The target was glutamyl-tRNA amidotransferase from Aeromonas.

Target sequence: MTELSLLARIKADLLTARKARQANVVSVLNPLVAEASAPGFNDGKRESTDAEVVKVINGFISGIDLCIEKSGGKANESQEFELSLLKQYLPELMPHEELNGIIDGIISKGGYSKISDMKSIMSDLSVHAGRFDGKAAGELVKKKLLGNK

Starting binder sequence: MDEEIKESIDRLYKRALKLIYKYRHNPVFSKVAKRFMKAGKEAMSDEDMDLEMIYAIMERYLRRLEYKALEIEEQ

Predicted structure:
């Protein structure tokens, strides 16, 4: 027996929402399935891995957060619903203390010290993809690099 | 009425085409847009989807394309 992948769970939820005529849920999950299927399909027509799907979900969330920020920082009901629905598929995030320690370790081990090192740091951090909020982690990394003045 | 929803879907489709034209030379944008337009056409043909669901899907696709355009401009 095989446990359901994250993508398979999202697809099942989409089918359930279609049968229940939940247009608000369908509208969020339909584009999510379309985008989340692409990484695996483009790599030998395999199913996308849970890590690949989580990356797509975080990309959706990041886009919504950007739109909220440009609109004065207050999410409307549609945005709140979409964020809540998307976040339910994310694995439990690591505690802030754990993330902080992992980033410190990456910076120390890699000898990173400059903002130009950001790409390398985030690449090293990607081993933990799905267990941290990418935007929050990026801001924390920036603080650590700039706060070393 | 169904005519009001159909007009709204058509307006969303046309707005999406304008973004596709504007960013037509960006291959990442064009691949995403192609996937959304294909999925939108499939939804329009699906007898299990009503016009409200189709509208909601298309509105999300347009919003998603707008987010992608914003990311490109922020580079």
């Amino acid at each position: 027996m095989t446990e359901l992948s994250l993508l398979a769970r999202i697809k099942a939820d989409l089918l359930t929402a279609r049968k229940a005529r939940q247009a608000n849920v369908v509208s969020v999950l339909n584009p999510l399935v379309a985008e989340a299927s692409a990484p695996g399909f483009n790599d030998g027509k395999r199913e996308s891995t849970d890590a690949e799907v989580v990356k797509v979900i975080n990309g959706f969330i990041s886009g919504i957060d950007l739109c909220i920020e440009k609109s004065g920082g207050k999410a409307n009901e549609s945005q709140e619903f979409e964020l809540s629905l998307l976040k339910q598929y994310l694995p439990e995030l690591m505690p802030h203390e754990e993330l902080n320690g992992i980033i410190d370790g990456i910076i120390s081990k890699g000898g990173y010290s400059k903002i130009s090192d950001m790409k390398s740091i985030m690449s090293d951090l990607s081993v933990h993809a799905g267990r941290f909020d990418g935007k929050a982690a990026g801001e924390l990394v920036k603080k650590k690099l700039l706060g070393n003045k | 009425m169904d005519e009001e929803i159909k007009e709204s879907i058509d307006r969303l489709y046309k707005r999406a085409l304008k973004l596709i034209y504007k960013y037509r030379h960006n291959p990442v944008f064009s691949k995403v847009a192609k996937r959304f337009m294909k999925a939108g056409k499939e939804a329009m043909s699906d007898e299990d989807m009503d016009l409200e669901m189709i509208y909601a899907i298309m509105e999300r696709y347009l919003r998603r394309l707008e987010y992608k355009a914003l990311e490109i401009e922020e580079q």

None of the binders was made or tested, so all structures and effects on binding are computed predictions.

## Round 1: R60N

With R60N, predicted binding rose. On the binder's third helix, Arg60 had hydrogen-bonded to target Ser27 and Ser78 and formed a salt bridge with Glu82. The shorter Asn60 lay against Ser27 and Pro31 and hydrogen-bonded to Glu82, suggesting that a compact residue suited this site better than a long, charged one. The variant became the working design.

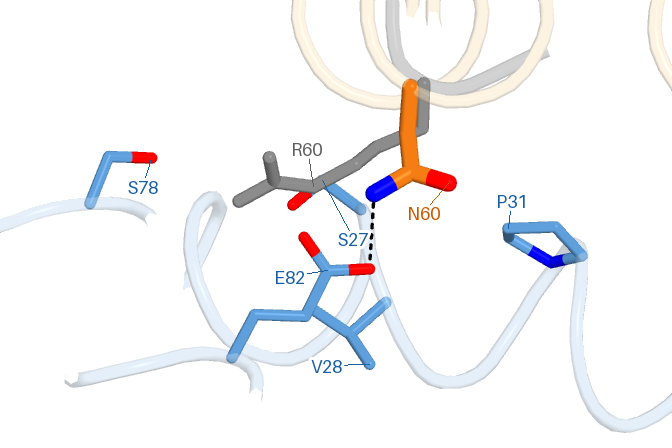
R60N near target Ser27, Pro31, Ser78 and Glu82, with the old side chain in gray, the new in orange and target residues in blue. Dashes in these pictures mark polar contacts in a single prediction; the text goes by what most predictions agree on, which may be fewer bonds.

## Round 2: R35N/Y61H

R35N/Y61H was evaluated next, and the prediction was strongly favorable. On the second helix, Arg35 had touched target Ala38 and formed a salt bridge with Glu35, whereas Asn35 rested against Ala34. His61 preserved the tyrosine's hydrogen bond to target Asn30 and its contact with Pro31.

Elsewhere, binder Phe36 left target Glu35, Met49 left Arg18, and Asn60 lost its hydrogen bond to Glu82. These contacts did not explain the gain, and neither replacement could be credited alone. Both were carried forward.

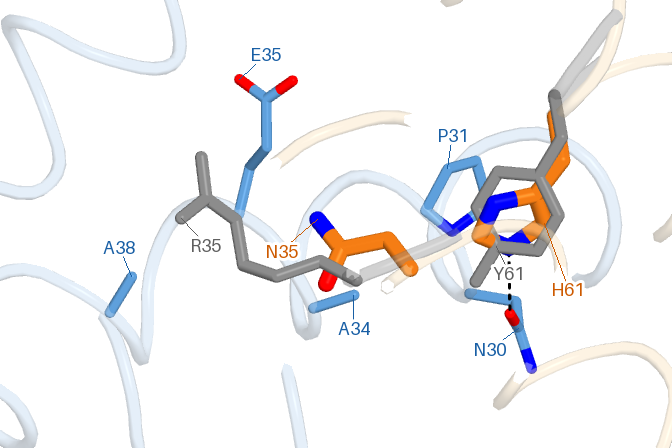
R35N/Y61H with target Asn30, Pro31, Ala34, Glu35 and Ala38.

## Round 3: D46E/M53F

In the model, D46E/M53F looked like a large downgrade. Binder Glu46, in a loop, retained the aspartate's salt bridge to target Arg18. On the third helix, Phe53 kept the methionine's contacts with target Arg21, Ala23 and Val26 and also reached Gln22. A rigid ring or a longer acid may have fitted poorly, but the contacts showed no clear cause. The pair was discarded.

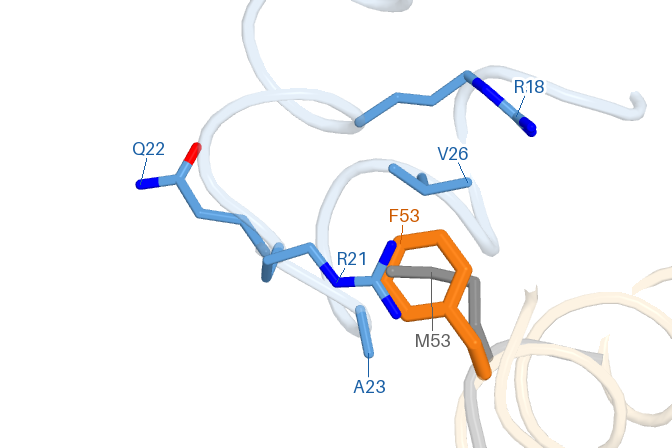
M53F with target Arg18, Arg21, Gln22, Ala23 and Val26.

## Round 4: N60G

Swapping in N60G gave a stronger predicted binder. Asn60 had touched target Ser27 and Pro31 and hydrogen-bonded to the Ser27 backbone, while Gly60 bonded to Ser27 through its own backbone. Binder Ala56 gained a contact with target Ala23 and a backbone hydrogen bond to Ser27, and Met49 returned to Arg18. Although glycine usually destabilizes helices, removing the side chain probably let this helix sit closer to the target. N60G entered the working design.

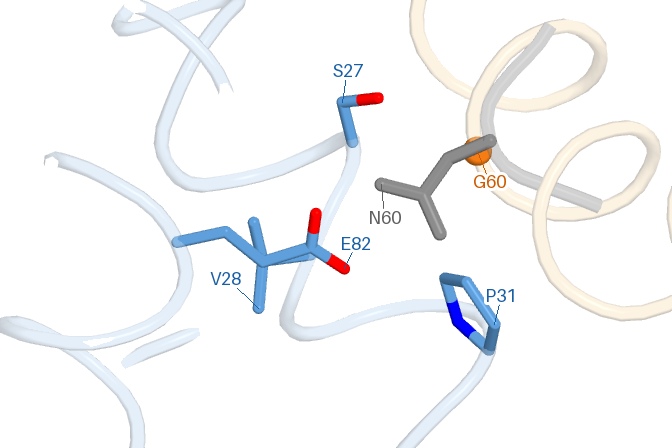
N60G with target Ser27, Val28, Pro31 and Glu82.

## Round 5: E74H

Against the working design, the E74H variant was predicted to bind about equally well. Near the binder's C-terminus, Glu74 had touched target Leu66 and formed a salt bridge with Lys70. Histidine touched both but lacked the bridge, suggesting that this charge pair contributed little. Glu74 was retained.

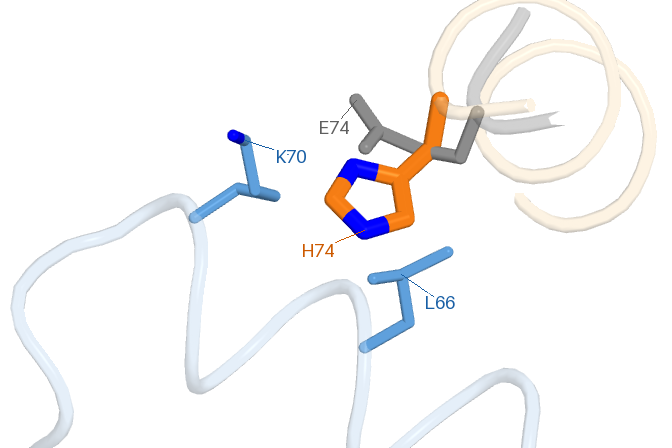
E74H with target Leu66 and Lys70.

## Round 6: R64D

For R64D, computed binding was flat. Arg64, on the third helix, had lain against target Pro31 and Phe60 and paired with Glu82. Asp64 kept only the Phe60 contact and brought a like charge close to target Glu35. New contacts, from binder His61 to Asn30 and from Tyr67 to Phe60 and Glu82, may have compensated. The replacement was not adopted.

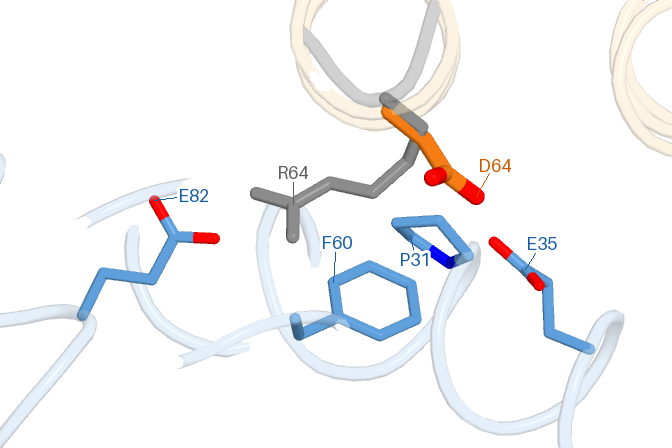
R64D with target Pro31, Glu35, Phe60 and Glu82.

## Round 7: R63S

Predicted binding stayed level with R63S. Binder Arg63 had formed a hydrogen bond to target Ser27 and a salt bridge to Glu82, whereas serine made no lasting contact. Binder Glu59 also lost its bond to Ser27, and Arg64 switched from Glu82 to Glu35. These polar side-chain links therefore appeared dispensable. The working design was unchanged.

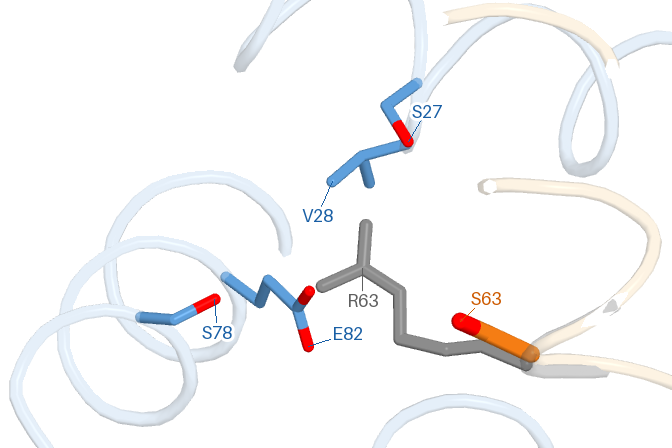
R63S with target Ser27, Val28, Ser78 and Glu82.

## Round 8: I57T

The computed effect of I57T was neutral. On the third helix, Ile57 had touched target Val26 and Asn30; the smaller, more polar threonine touched only Asn30. Binder Met53 also left Val26, while His61 settled against Asn30. Close coverage of Val26 thus seemed inessential, but Ile57 stayed.

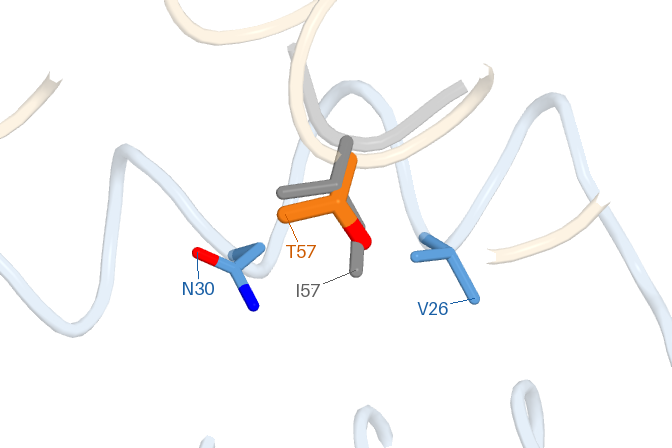
I57T with target Val26 and Asn30.

## Round 9: R64F/Y67L

When modelled, R64F/Y67L looked like a downgrade. Binder Phe64 touched target Glu35 and Phe60, giving up the arginine's Pro31 contact and Glu82 salt bridge. Leu67 still covered target Gly63, Ile64 and Cys67 but could not make the tyrosine's hydrogen bond to Glu82.

Binder Asn35 gained a hydrogen bond to Glu35, but Glu59 and Arg63 lost theirs to Ser27, and Met49 left Arg18. Two nonpolar residues may have suited these acidic surroundings poorly, although their effects could not be separated. Neither was kept.

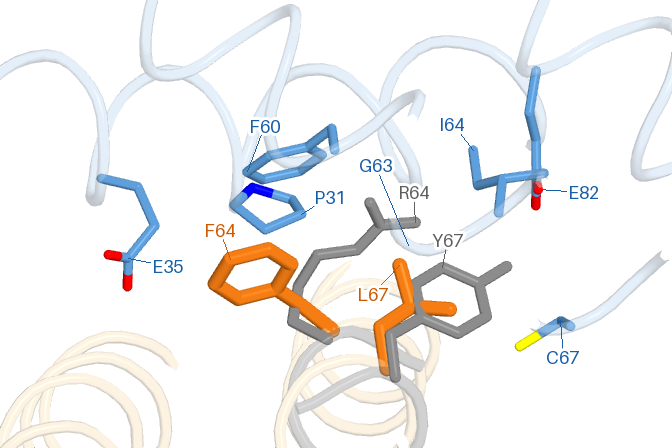
R64F/Y67L with target Pro31, Glu35, Phe60, Gly63, Ile64, Cys67 and Glu82.

## Round 10: E74S

Swapping in E74S left predicted binding much like that of the working design. Serine only grazed target Leu66 and Lys70, so the glutamate's close contacts seemed as expendable as its salt bridge. The replacement was set aside.

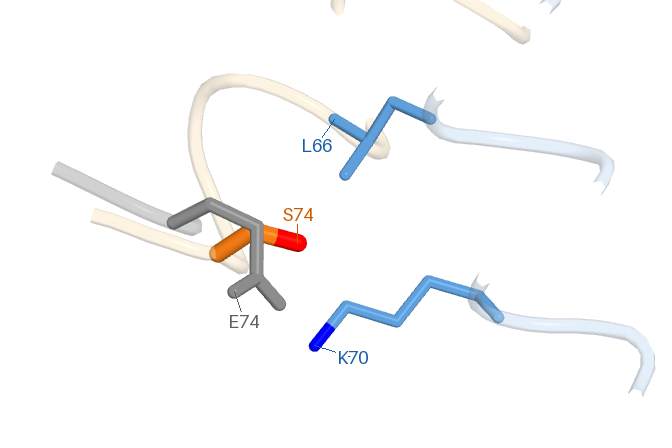
E74S with target Leu66 and Lys70.

## Round 11: A39T

Compared with the working design, the A39T variant was the weaker predicted binder. At this second-helix position, alanine and threonine alike only brushed target Asn30, but binder Met53 lost its contact with Val26. Since the same loss was tolerated in round 8, the contacts offered little explanation. The larger, β-branched side chain may have disturbed the binder's own helices. Ala39 remained.

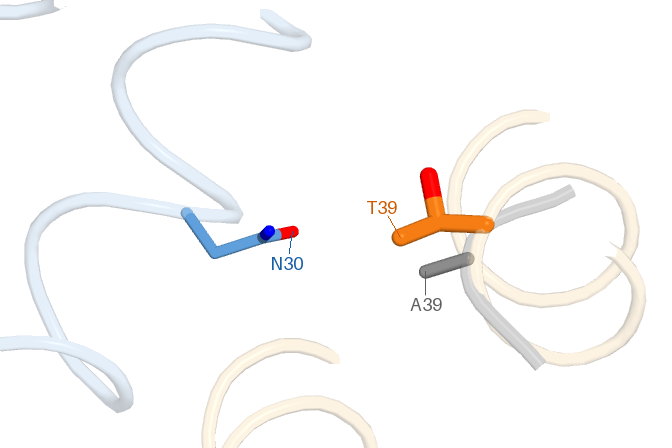
A39T with target Asn30.

## Round 12: M53E

With M53E, the prediction for binding was flat. Binder Met53 had rested against target Arg21 and Val26. Glu53 instead formed a salt bridge with Arg18, which binder Met49 no longer touched. In this arginine-rich region, a charge pair apparently substituted for nonpolar contact. The working design kept Met53.

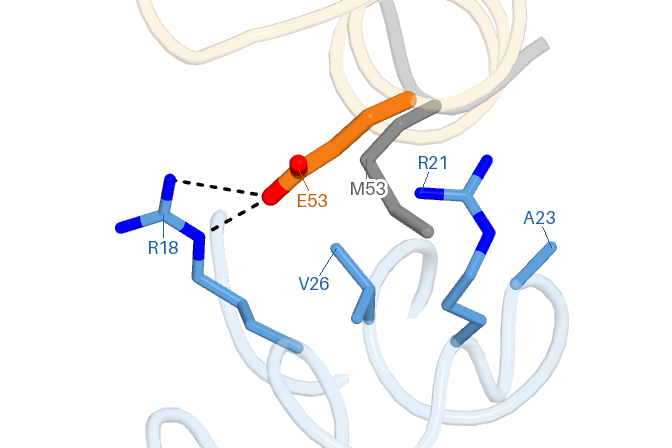
M53E with target Arg18, Arg21, Ala23 and Val26.

## Round 13: D46G/L70K

Given D46G/L70K, predicted binding dropped. Glycine removed the binder loop's salt bridge to target Arg18. On the third helix, Leu70 had contacted target Leu66, Cys67 and Lys70, whereas the new lysine touched only Cys67, possibly repelled by the target's own lysine.

Binder Met49 and Met53 also left Arg18 and Val26, respectively, while Arg64 moved from Glu82 to Glu35 and Tyr67 came against Glu82. Either replacement could have been responsible, and both were discarded.

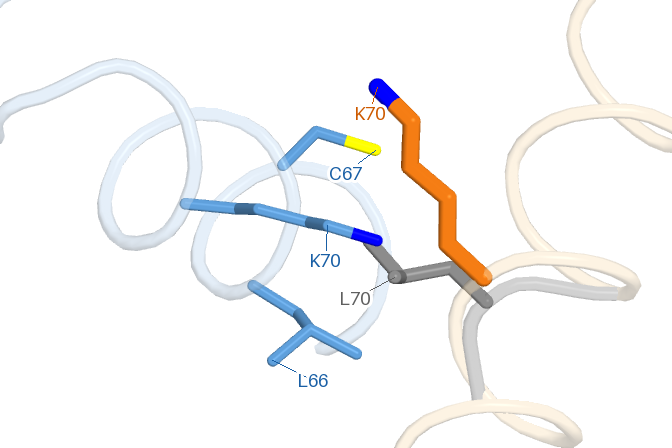
L70K with target Leu66, Cys67 and Lys70.

## Round 14: E74F

On evaluation, E74F was predicted to be neutral. Phenylalanine lay against target Lys70 but lost the glutamate's salt bridge and its contact with Leu66. With histidine, serine and phenylalanine all tolerated, this end of the binder appeared largely indifferent to side-chain chemistry. Glu74 again stayed.

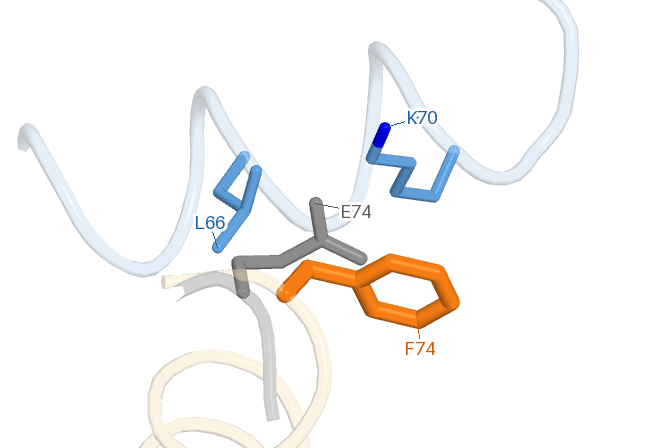
E74F with target Leu66 and Lys70.

## Round 15: D46G/L70M

D46G/L70M registered as a downgrade in predicted binding. Binder Met70 preserved the leucine's contacts with target Leu66, Cys67 and Lys70. Gly46 again lacked the Arg18 salt bridge, and binder Met49 and Met53 again left Arg18 and Val26. The resemblance to round 13 pointed toward the loss of an anchor in the loop, though D46G was never tried alone. The pair was not carried forward.

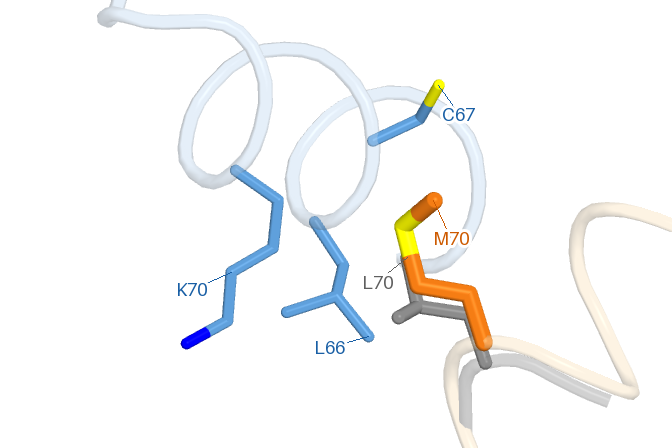
L70M with target Leu66, Cys67 and Lys70.

## Round 16: Y67H

With Y67H swapped in, the binder was expected to bind about as well as the working design. Histidine stayed against target Gly63 and Ile64 but lost the tyrosine's Cys67 contact and Glu82 hydrogen bond. Binder Glu59 and Arg63 released Ser27, and Arg64 shifted from Glu82 to Glu35. A smaller, polar ring was apparently sufficient here, but Tyr67 was retained.

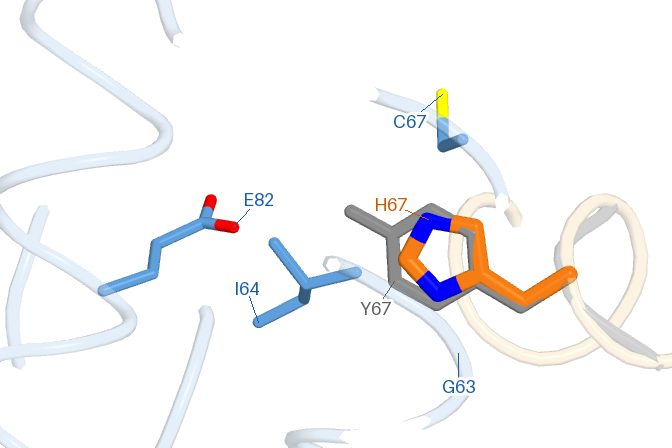
Y67H with target Gly63, Ile64, Cys67 and Glu82.

## Round 17: A39L

Relative to the working design, the A39L variant was predicted to be much weaker. Binder Ala39 had grazed target Asn30, whereas leucine made no persistent contact. Binder Asn35 lost target Ala34, and both Asp46 and Met49 lost Arg18. Together with A39T, this suggested that added bulk at position 39 disturbed the seating of the second helix and the following loop. The replacement was rejected.

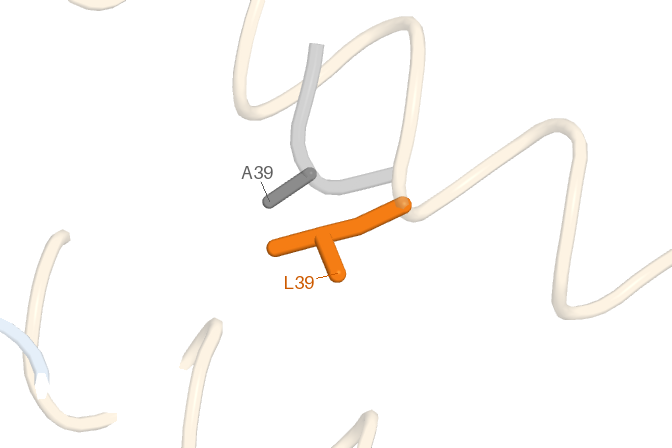
A39L, with the old binder superimposed on the new pose and no target residue near enough to be drawn.

## The resulting design

The best design overall was that of round 4, which carried R35N/R60G/Y61H. It had a confidently modelled interface and was predicted to bind far better than the starting binder.

Final binder sequence: MDEEIKESIDRLYKRALKLIYKYRHNPVFSKVAKNFMKAGKEAMSDEDMDLEMIYAIMEGHLRRLEYKALEIEEQ

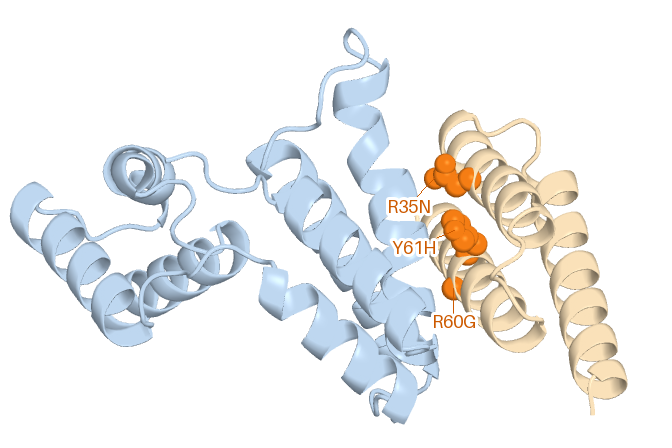
The final complex, with the target in pale blue, the binder in pale orange and the side chains that differ from the start as orange spheres.

## What the predictions favored

The binder's third helix carried most of the interface, and the predictions favored letting it approach the target closely. Glycine did best at binder position 60, where it and Ala56 made backbone hydrogen bonds to target Ser27. His61, against target Asn30 and Pro31, and Asn35, against Ala34, were favored as a pair. Further along, a ring at binder position 67 covered target Gly63 and Ile64, and Leu70 met Leu66 and Cys67.

Away from that helix, the predictions favored a small alanine at binder position 39 and, less conclusively, Asp46 paired with target Arg18. They disfavored bulk at positions 39 and 60, along with the combinations D46E/M53F, R64F/Y67L and D46G with either L70K or L70M. Binder positions 53, 57, 63, 64, 67 and 74 each tolerated at least one single replacement, and the salt bridges to target Glu82 and Lys70 appeared to matter less than a close fit.